# Side chains at the interface of a minibinder and a bacterial cytochrome

The target, a bacterial protein listed as a cytochrome: MAKTLIAVIGAGEGADIASMALAEALGKAIAEQGWILVTGGRNVGIMEAVHRGAKQIPDSVTVGILPSRNTPASPFVDIPIVTDMGNARNNVIVLSAKVIIACGDGGPGTVSEIALALKSEKPVILLGASQAFIHFFQSLGKERIFVASSPEHAIELVKQWIKNQK

The starting design, an 80-residue minibinder: SRLEKAIELFEEFLEALKKKDFEKAEEIKEEFEELGYEFLVDVAEVLIDSVKKAKEVDEEEFEQYREVMIEKIIEYDKQQ

In silico complex, binder last:
């Protein structure tokens, strides 16, 4: 049986405490569904927080798509995929996932990843974003952009999307 | 400076899109990459597609695009 991959993206070094707390709760919630979490795999910011949350669930599986052969993976990554592609590896993250969840107001890298997702007609859920960020992406991505009020709401939006793809 | 040029190019990019001058917008998109602002290339592609599909230019949307993206361009420059 093929497992569902859910990507989580967000700020690295610049992530704030509130966004990291949301990411940790989100990671746990994803793992509770039996879904596979995929990120950029680095031990920083949203990537680290969401993997840490997922690993609270026994038998969870987490995937990290690493930018270079010399980038150490977060210790909460079960399956490191080494690309040596730098930022180009973001396509692997986005294209492999059924749904992309952006946690917090990300930086330029997050904005680029959301753009890649929209180009590929992938749904993007915004969790913990400012109103300016929400408005920007809703204008840009229209029906492919969803806004979650909580990690639990994000899970419900994922379920609704998957159900509607049948 | 490189930052000042990136901001100027992005504003020119938005003006080209308002006029639906997609040939000019594509040229500026390539200048983003040459200038080292690769993250703008993906955003520019989505913006071009969105404006091609839109019936009318929405000035409020374009002001939002400018405000958010100038902040990200500045943030990107600081990370270099």
């Amino acid at each position: 049986m093929a497992k569902t991959l859910i990507a989580v993206i967000g700020a690295g070094e610049g992530a704030d405490i509130a966004s990291m707390a949301l990411a940790e709760a989100l990671g746990k919630a994803i793992a509770e569904q039996g879904w596979i979490l995929v990120t950029g795999g680095r031990n920083v910011g949203i990537m680290e927080a969401v993997h840490r949350g997922a690993k609270q669930i026994p038998d969870s599986v987490t995937v990290g798509i690493l930018p270079s052969r010399n980038t150490p993976a977060s210790p909460f990554v079960d399956i490191p995929i080494v690309t040596d592609m730098g930022n180009a590896r973001n396509n692997v993250i986005v294209l492999s996932a059924k749904v992309i969840i952006a946690c917090g107001d990300g930086g330029p890298g997050t904005v680029s990843e959301i753009a890649l997702a929209l180009k590929s007609e992938k749904p993007v859920i915004l969790l913990g974003a400012s109103q300016a960020f929400i408005h920007f992406f809703q204008s840009l991505g229209k029906e492919r952009i969803f806004v979650a009020s909580s990690p639990e709401h994000a899970i419900e939006l994922v379920k609704q999307w998957i159900k509607n793809q049948k | 400076s490189r930052l000042e040029k990136a901001i100027e190019l992005f504003e020119e990019f938005l003006e080209a899109l308002k006029k639906k001058d997609f040939e000019k917008a594509e040229e500026i998109k390539e200048e983003f990459e040459e200038l080292g602002y690769e993250f703008l290339v993906d955003v520019a592609e989505v913006l071009i597609d969105s404006v091609k599909k839109a019936k009318e230019v929405d000035e409020e949307e374009f002001e939002q695009y400018r405000e958010v993206m100038i902040e990200k361009i500045i943030e990107y420059d600081k990370q270099q």

All structures and outcomes here were predicted by computation, and none was measured in an experiment.

The target site combined a loop at Gly106, Gly107 and Pro108 with a largely nonpolar helical surface that included Val111, Ala115, Phe136 and Leu140. Lys119 and Lys142 added positive charge. The binder met it with helix 3, including positions 39 to 53, and helix 4, including positions 61 to 79. Throughout, residues numbered above 100 are the target's and the others are the binder's. Each step was compared with the baseline, the best design up to that point.

## The nonpolar surface and the Pro108 loop

Step 1 combined p.Val46Phe and p.Lys72Tyr. Val46 had rested against Ala115, Leu118, Lys119 and Leu140, while Lys72 had touched Gly107 and Val111 and hydrogen-bonded to the Gly106 backbone. These changes within the binding region strongly disfavored predicted binding. The binder could not be placed reliably, perhaps because a ring crowded the valine's space or the backbone bond was forfeited.

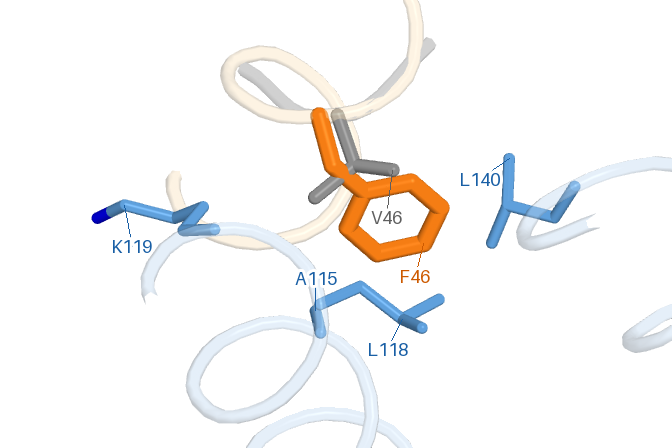
The change p.Val46Phe is overlaid on the starting pose, with the old side chain gray, the new one orange, and target Ala115, Leu118, Lys119 and Leu140 blue. Only one of the repeated predictions is pictured each time, with dashes for its possible hydrogen bonds; some don't hold up in repeat predictions, and the text doesn't count them.

Step 2 made p.Val43Phe and p.Val68Asn. Val43 had grazed Val111 and Ala115, and Val68 had leaned on Phe136. With this pair, the binder's modelled hold loosened greatly, and no dependable arrangement emerged. A polar amide may have suited Phe136 poorly, although added bulk at 43 could also have been responsible.

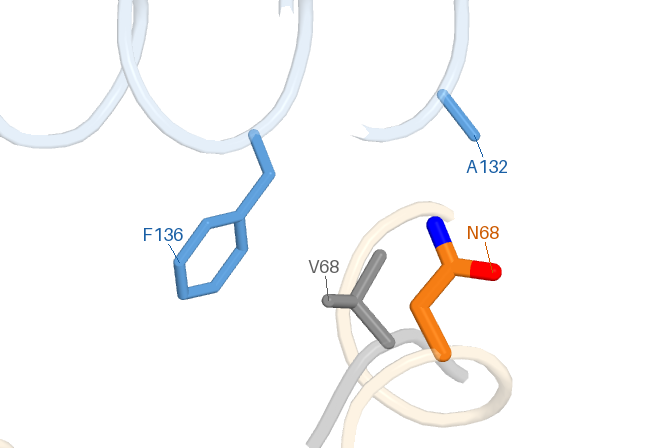
The change p.Val68Asn is overlaid near target Ala132 and Phe136.

Step 3 paired p.Val68Ala with p.Glu75Lys, altering helix 4 contacts with Phe136 and Pro108, respectively. In the prediction, the pair seemed highly unfavorable to binding. The binder's position became uncertain. Alanine plausibly offered Phe136 too little surface, but its effect could not be separated from the charge reversal.

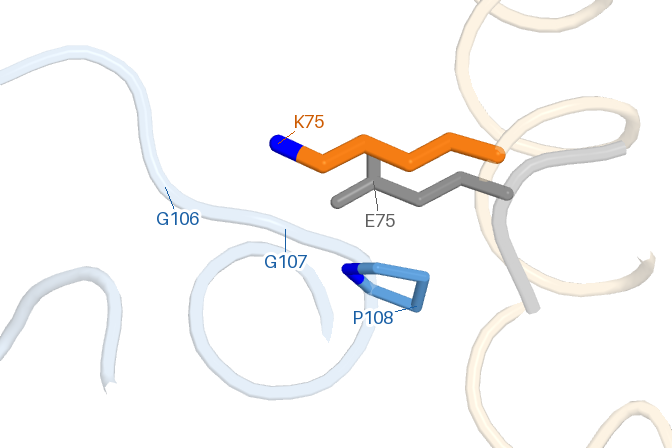
The change p.Glu75Lys is shown with target Gly106, Gly107 and Pro108.

Step 4 brought p.Leu47Met, p.Tyr65Trp and p.Tyr76His. Leu47 had contacted Leu140, Tyr65 had covered Phe136 and Ser139, and Tyr76 had lain against Pro108. Introducing them sharply lowered predicted affinity. The binder shifted: Met47 met Pro108, Trp65 met Val111, and His76 had no lasting partner. The Asp42 salt bridge and Glu45 packing with Lys119 disappeared, as did the Val46 contact with Leu118, suggesting that the new shapes fitted the original arrangement poorly.

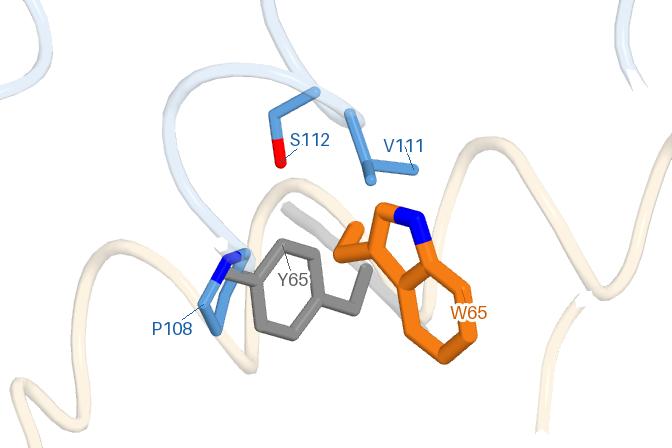
The change p.Tyr65Trp appears with target Pro108, Val111 and Ser112.

Step 5 comprised p.Glu45Gln, p.Leu47Ala and p.Met69Glu. Glu45 had formed a salt bridge with Lys119, Leu47 had touched Leu140, and Met69 had packed against Val111 and Phe136. By computation, this was likely a major setback, and it left no trustworthy placement. Burying a carboxylate against nonpolar groups is costly, which made Glu69 one suspect.

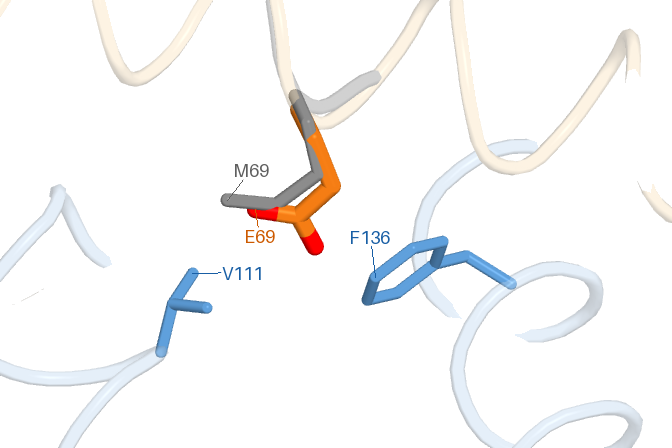
The change p.Met69Glu is overlaid beside target Val111 and Phe136.

Step 6 tried p.Val43Leu, p.Leu47Met and p.Ala54Ser. Val43 had brushed Val111 and Ala115, Leu47 had met Leu140, and Ala54, in a loop, had lacked a steady contact. Predicted binding deteriorated greatly, so the starting design remained the baseline. The variant docked differently, with Leu43 on Phe136 and Met47 on Gly107, Pro108 and Val111. Even conservative changes could apparently redirect a helix.

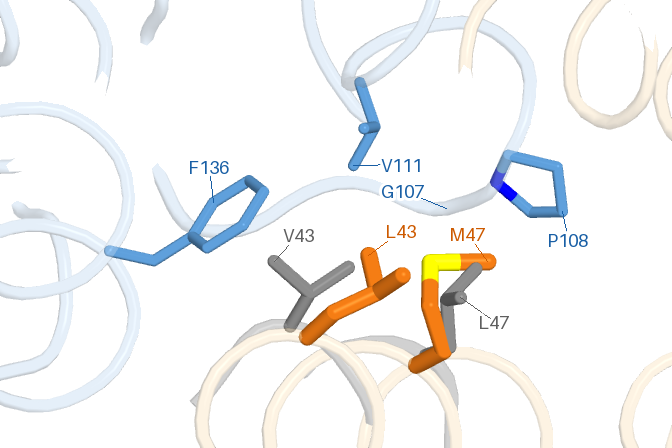
The changes p.Leu47Met and p.Val43Leu appear with target Gly107, Pro108, Val111 and Phe136.

Step 7 introduced p.Val68Phe and p.Gln79Trp. Val68 had packed against Phe136, whereas Gln79 had only skimmed Pro108. Together the changes favored predicted binding, and both entered the baseline. Phe68 reached Val111, Phe133 and Phe136, while Trp79 made no steady contact. The ring's wider nonpolar coverage was the likelier cause, though it was never tested alone. The gain came despite losing the Asp42 bridge to Lys119, Gln64 packing on Phe136 and Met69 packing on Val111.

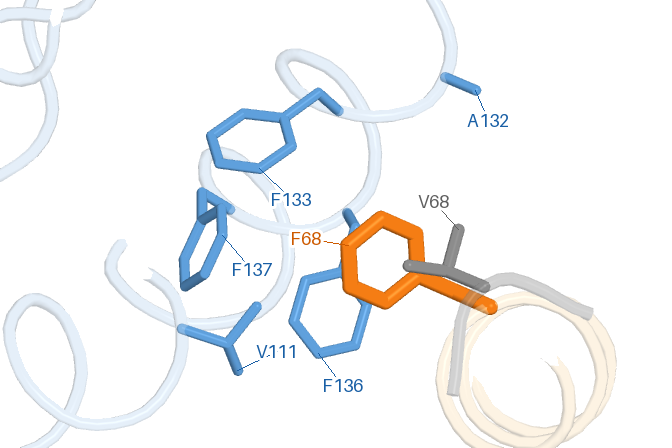
The change p.Val68Phe is shown among target Val111, Phe133 and Phe136.

## The target helix from Ser112 to Lys119

Step 8 made p.Asp42Leu, p.Val46Thr and p.Lys53Gln. Asp42 had hydrogen-bonded to Ser112 and touched Leu116, Val46 had contacted Ala115, Leu118 and Leu140, and Lys53 had no regular partner. With these changes, the computed hold loosened markedly. Leu42 kept the packing without the hydrogen bond, Thr46 bonded to the Ala115 backbone while still touching both leucines, and Gln53 grazed Lys142, which lost its bridge to Glu61. The new bond may not have repaid placing a hydroxyl among leucines and removing a polar partner from Ser112.

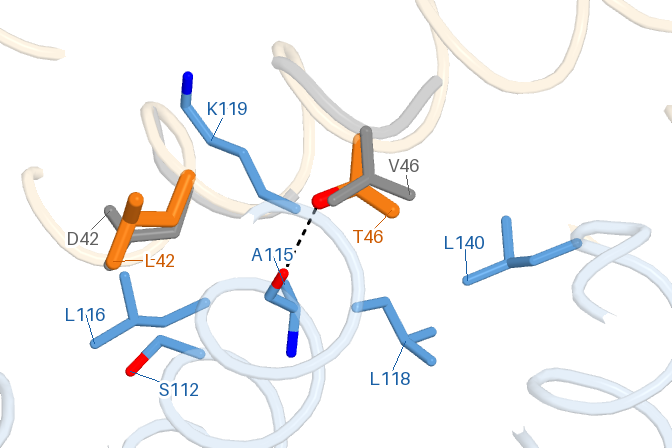
The changes p.Val46Thr and p.Asp42Leu appear with target Ser112, Ala115, Leu116, Leu118 and Leu140.

Step 9 altered the same contacts at 42 and 46 through p.Asp42Phe and p.Val46Leu, adding p.Met69Tyr where methionine had touched Phe136. Placed in the baseline, the set seemed very unfavorable to modelled binding. No reliable complex emerged, possibly because three larger side chains held the surfaces apart.

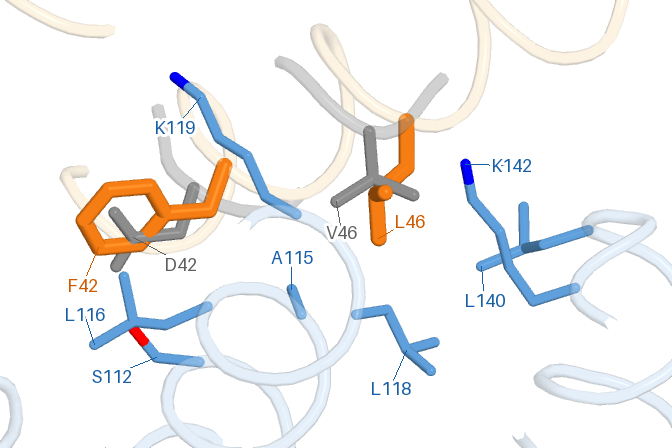
The changes p.Val46Leu and p.Asp42Phe appear with target Ser112, Ala115, Leu116, Lys119 and Leu140.

## From Pro108 to Phe136

Step 10 joined p.Tyr65Leu and p.Tyr76Val. Tyr65 had lain on Phe136 and Ser139, bonding to the latter's backbone, and Tyr76 had covered Pro108. Introducing the pair greatly lowered expected affinity and left the docking uncertain. Aromatic rings stack well on proline, so losing Tyr76 may have mattered, but neither change was isolated.

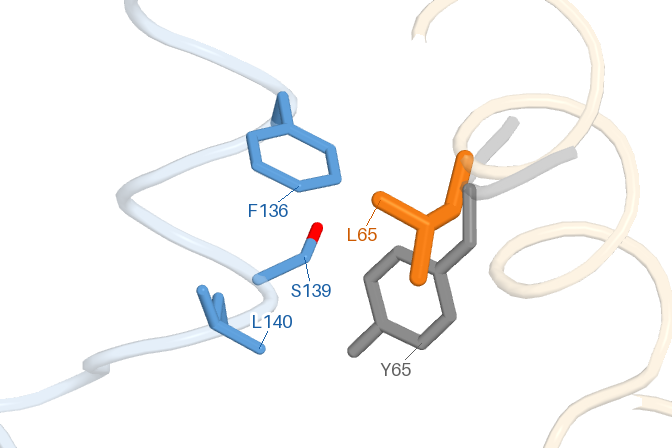
The change p.Tyr65Leu is overlaid near target Phe136, Ser139 and Leu140.

Step 11 combined p.Phe39Tyr, p.Phe68His and p.Lys72Arg. Phe39 had touched Pro108, Phe68 had spanned Val111, Phe133 and Phe136, and Lys72 had engaged Gly106 and Val111. The combination was predicted to be a severe setback, with no credible placement. Among several possible causes, histidine offered a smaller, more polar ring to a nonpolar patch.

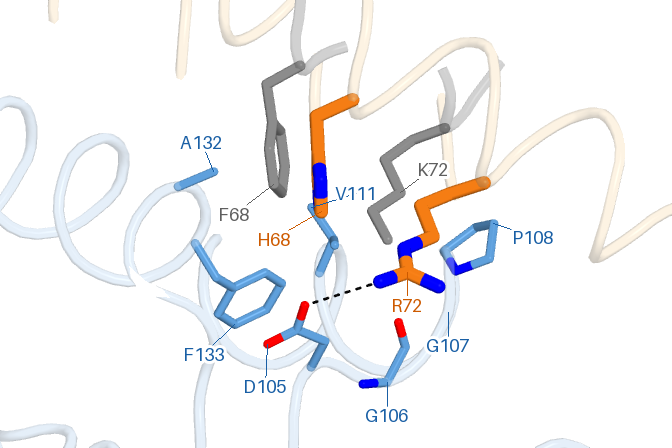
The changes p.Lys72Arg and p.Phe68His appear with target Gly106, Pro108, Val111 and Phe133.

## Around Ser139, Leu140 and Lys142

Step 12 made p.Leu47Gly and p.Glu61Ser. Leu47 had rested on Leu140, and Glu61 had touched Ser139 and paired with Lys142. Computed binding deteriorated steeply against the baseline. Gly47 hardly reached Leu140, Ser61 had no stable contact, and Tyr65 stopped packing on Ser139. Asp42 exchanged its Ser112 bond for a Lys119 bridge and, like Val43, gained packing on Ala115. Lost side-chain surface and glycine's tendency to destabilize helices may have outweighed those gains.

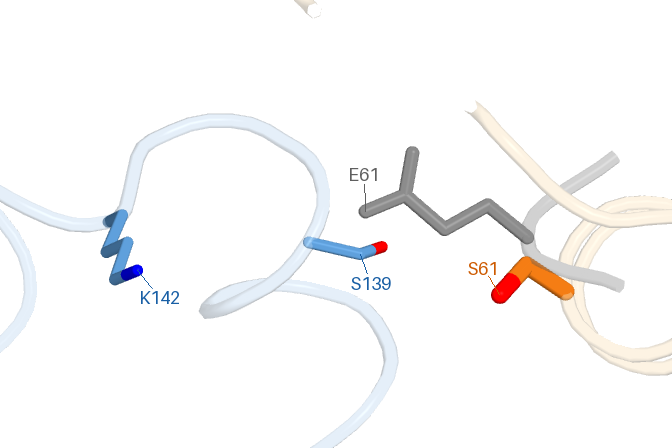
The change p.Glu61Ser is shown with target Ser139 and Lys142.

Step 13 tried p.Val43Ile, p.Leu47Ala and p.Phe68Tyr. Val43 had skimmed Val111 and Ala115, Leu47 had met Leu140, and Phe68 had contacted Val111, Phe133 and Phe136. These interface changes strongly disfavored predicted binding. Ile43 packed against Val111, Ala115 and Phe136, but Ala47 only grazed Leu140, and Tyr68 kept the two rings while losing Val111. Glu61 traded its salt bridge for a hydrogen bond to Ser139. Extra packing at 43 seemingly could not offset a shortened residue at 47 or a hydroxyl at 68.

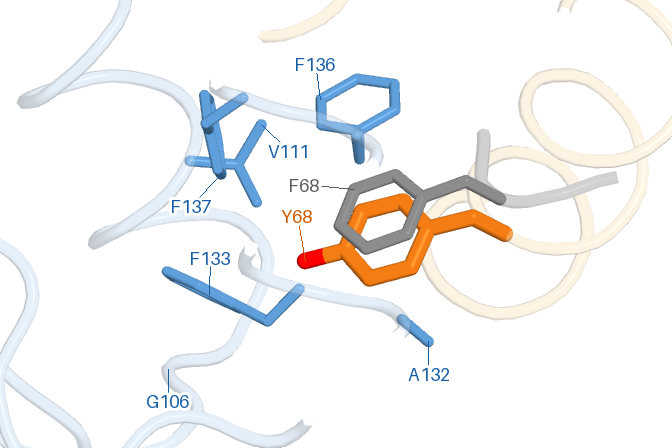
The change p.Phe68Tyr appears with target Val111, Phe133 and Phe136.

Step 14 brought p.Glu45Trp, p.Glu61Trp and p.Tyr65Ile. The glutamates had formed salt bridges with Lys119 and Lys142, respectively, and Tyr65 had engaged Phe136 and Ser139. With these changes, the predicted hold tightened, and all three joined the baseline. Trp45 lay against Lys119, Trp61 hydrogen-bonded to the Ser139 backbone, and Ile65 packed on Phe136. Asp42 regained its Lys119 bridge and touched Ala115, the Phe39 backbone replaced it as the hydrogen-bond partner of Ser112, and Leu47 left Leu140. Roles seemed to have been redistributed, with Trp61 supplying the tyrosine's former bond and Asp42 the charge pairing, so no single change could be credited.

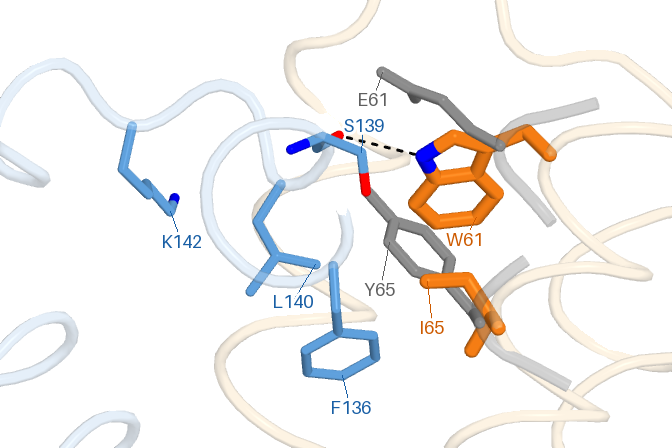
The changes p.Tyr65Ile and p.Glu61Trp appear with target Phe136, Ser139, Leu140 and Lys142.

Step 15 combined p.Phe68Tyr, p.Lys72Ser and p.Tyr76Leu farther along helix 4. Phe68 had covered Val111, Phe133 and Phe136, Lys72 had reached Gly106 and Val111, and Tyr76 had lain on Pro108. In the model, the set seemed deeply unfavorable to binding and was not kept. The binder's placement was unresolved, perhaps because serine was too short to reach the loop and leucine gave Pro108 no ring.

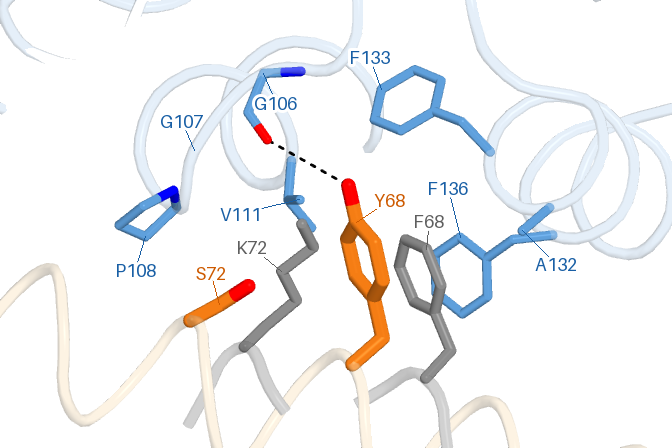
The changes p.Phe68Tyr and p.Lys72Ser appear with target Gly106, Pro108, Val111, Phe133 and Phe136.

## The whole interface

The best design came from step 14 and was predicted to bind far better than the start, with a confidently modelled interface. It carried p.Glu45Trp, p.Glu61Trp, p.Tyr65Ile, p.Val68Phe and p.Gln79Trp.

Its sequence: SRLEKAIELFEEFLEALKKKDFEKAEEIKEEFEELGYEFLVDVAWVLIDSVKKAKEVDEEWFEQIREFMIEKIIEYDKWQ

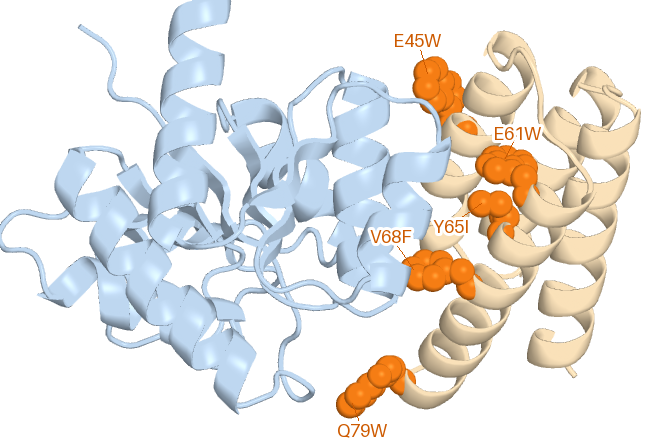
The final complex is shown with the target pale blue, the binder pale orange, and side chains that differ from the start as orange spheres.

The predictions favored a nonpolar center on the binder: Phe68 against Val111, Phe133 and Phe136, Ile65 and Met69 on Phe136, and compact valines at 43 and 46 by Ala115. At the target loop, they favored retaining Phe39, Glu75 and Tyr76 around Pro108 and a long hydrogen-bond donor, Lys72, for Gly106. At the edges, tryptophans at 45 and 61 were accepted together with Ile65, while the acidic Asp42 and Asp49 paired with Lys119 and Lys142.

They disfavored sets that put small or more polar residues at 68, enlarged 43 or 46, or replaced Asp42, Met69, Lys72 or Tyr76. Every set replacing Leu47 also fared poorly, although the final contacts did not explain why. Since every step altered several positions, these preferences remained inferences from combinations.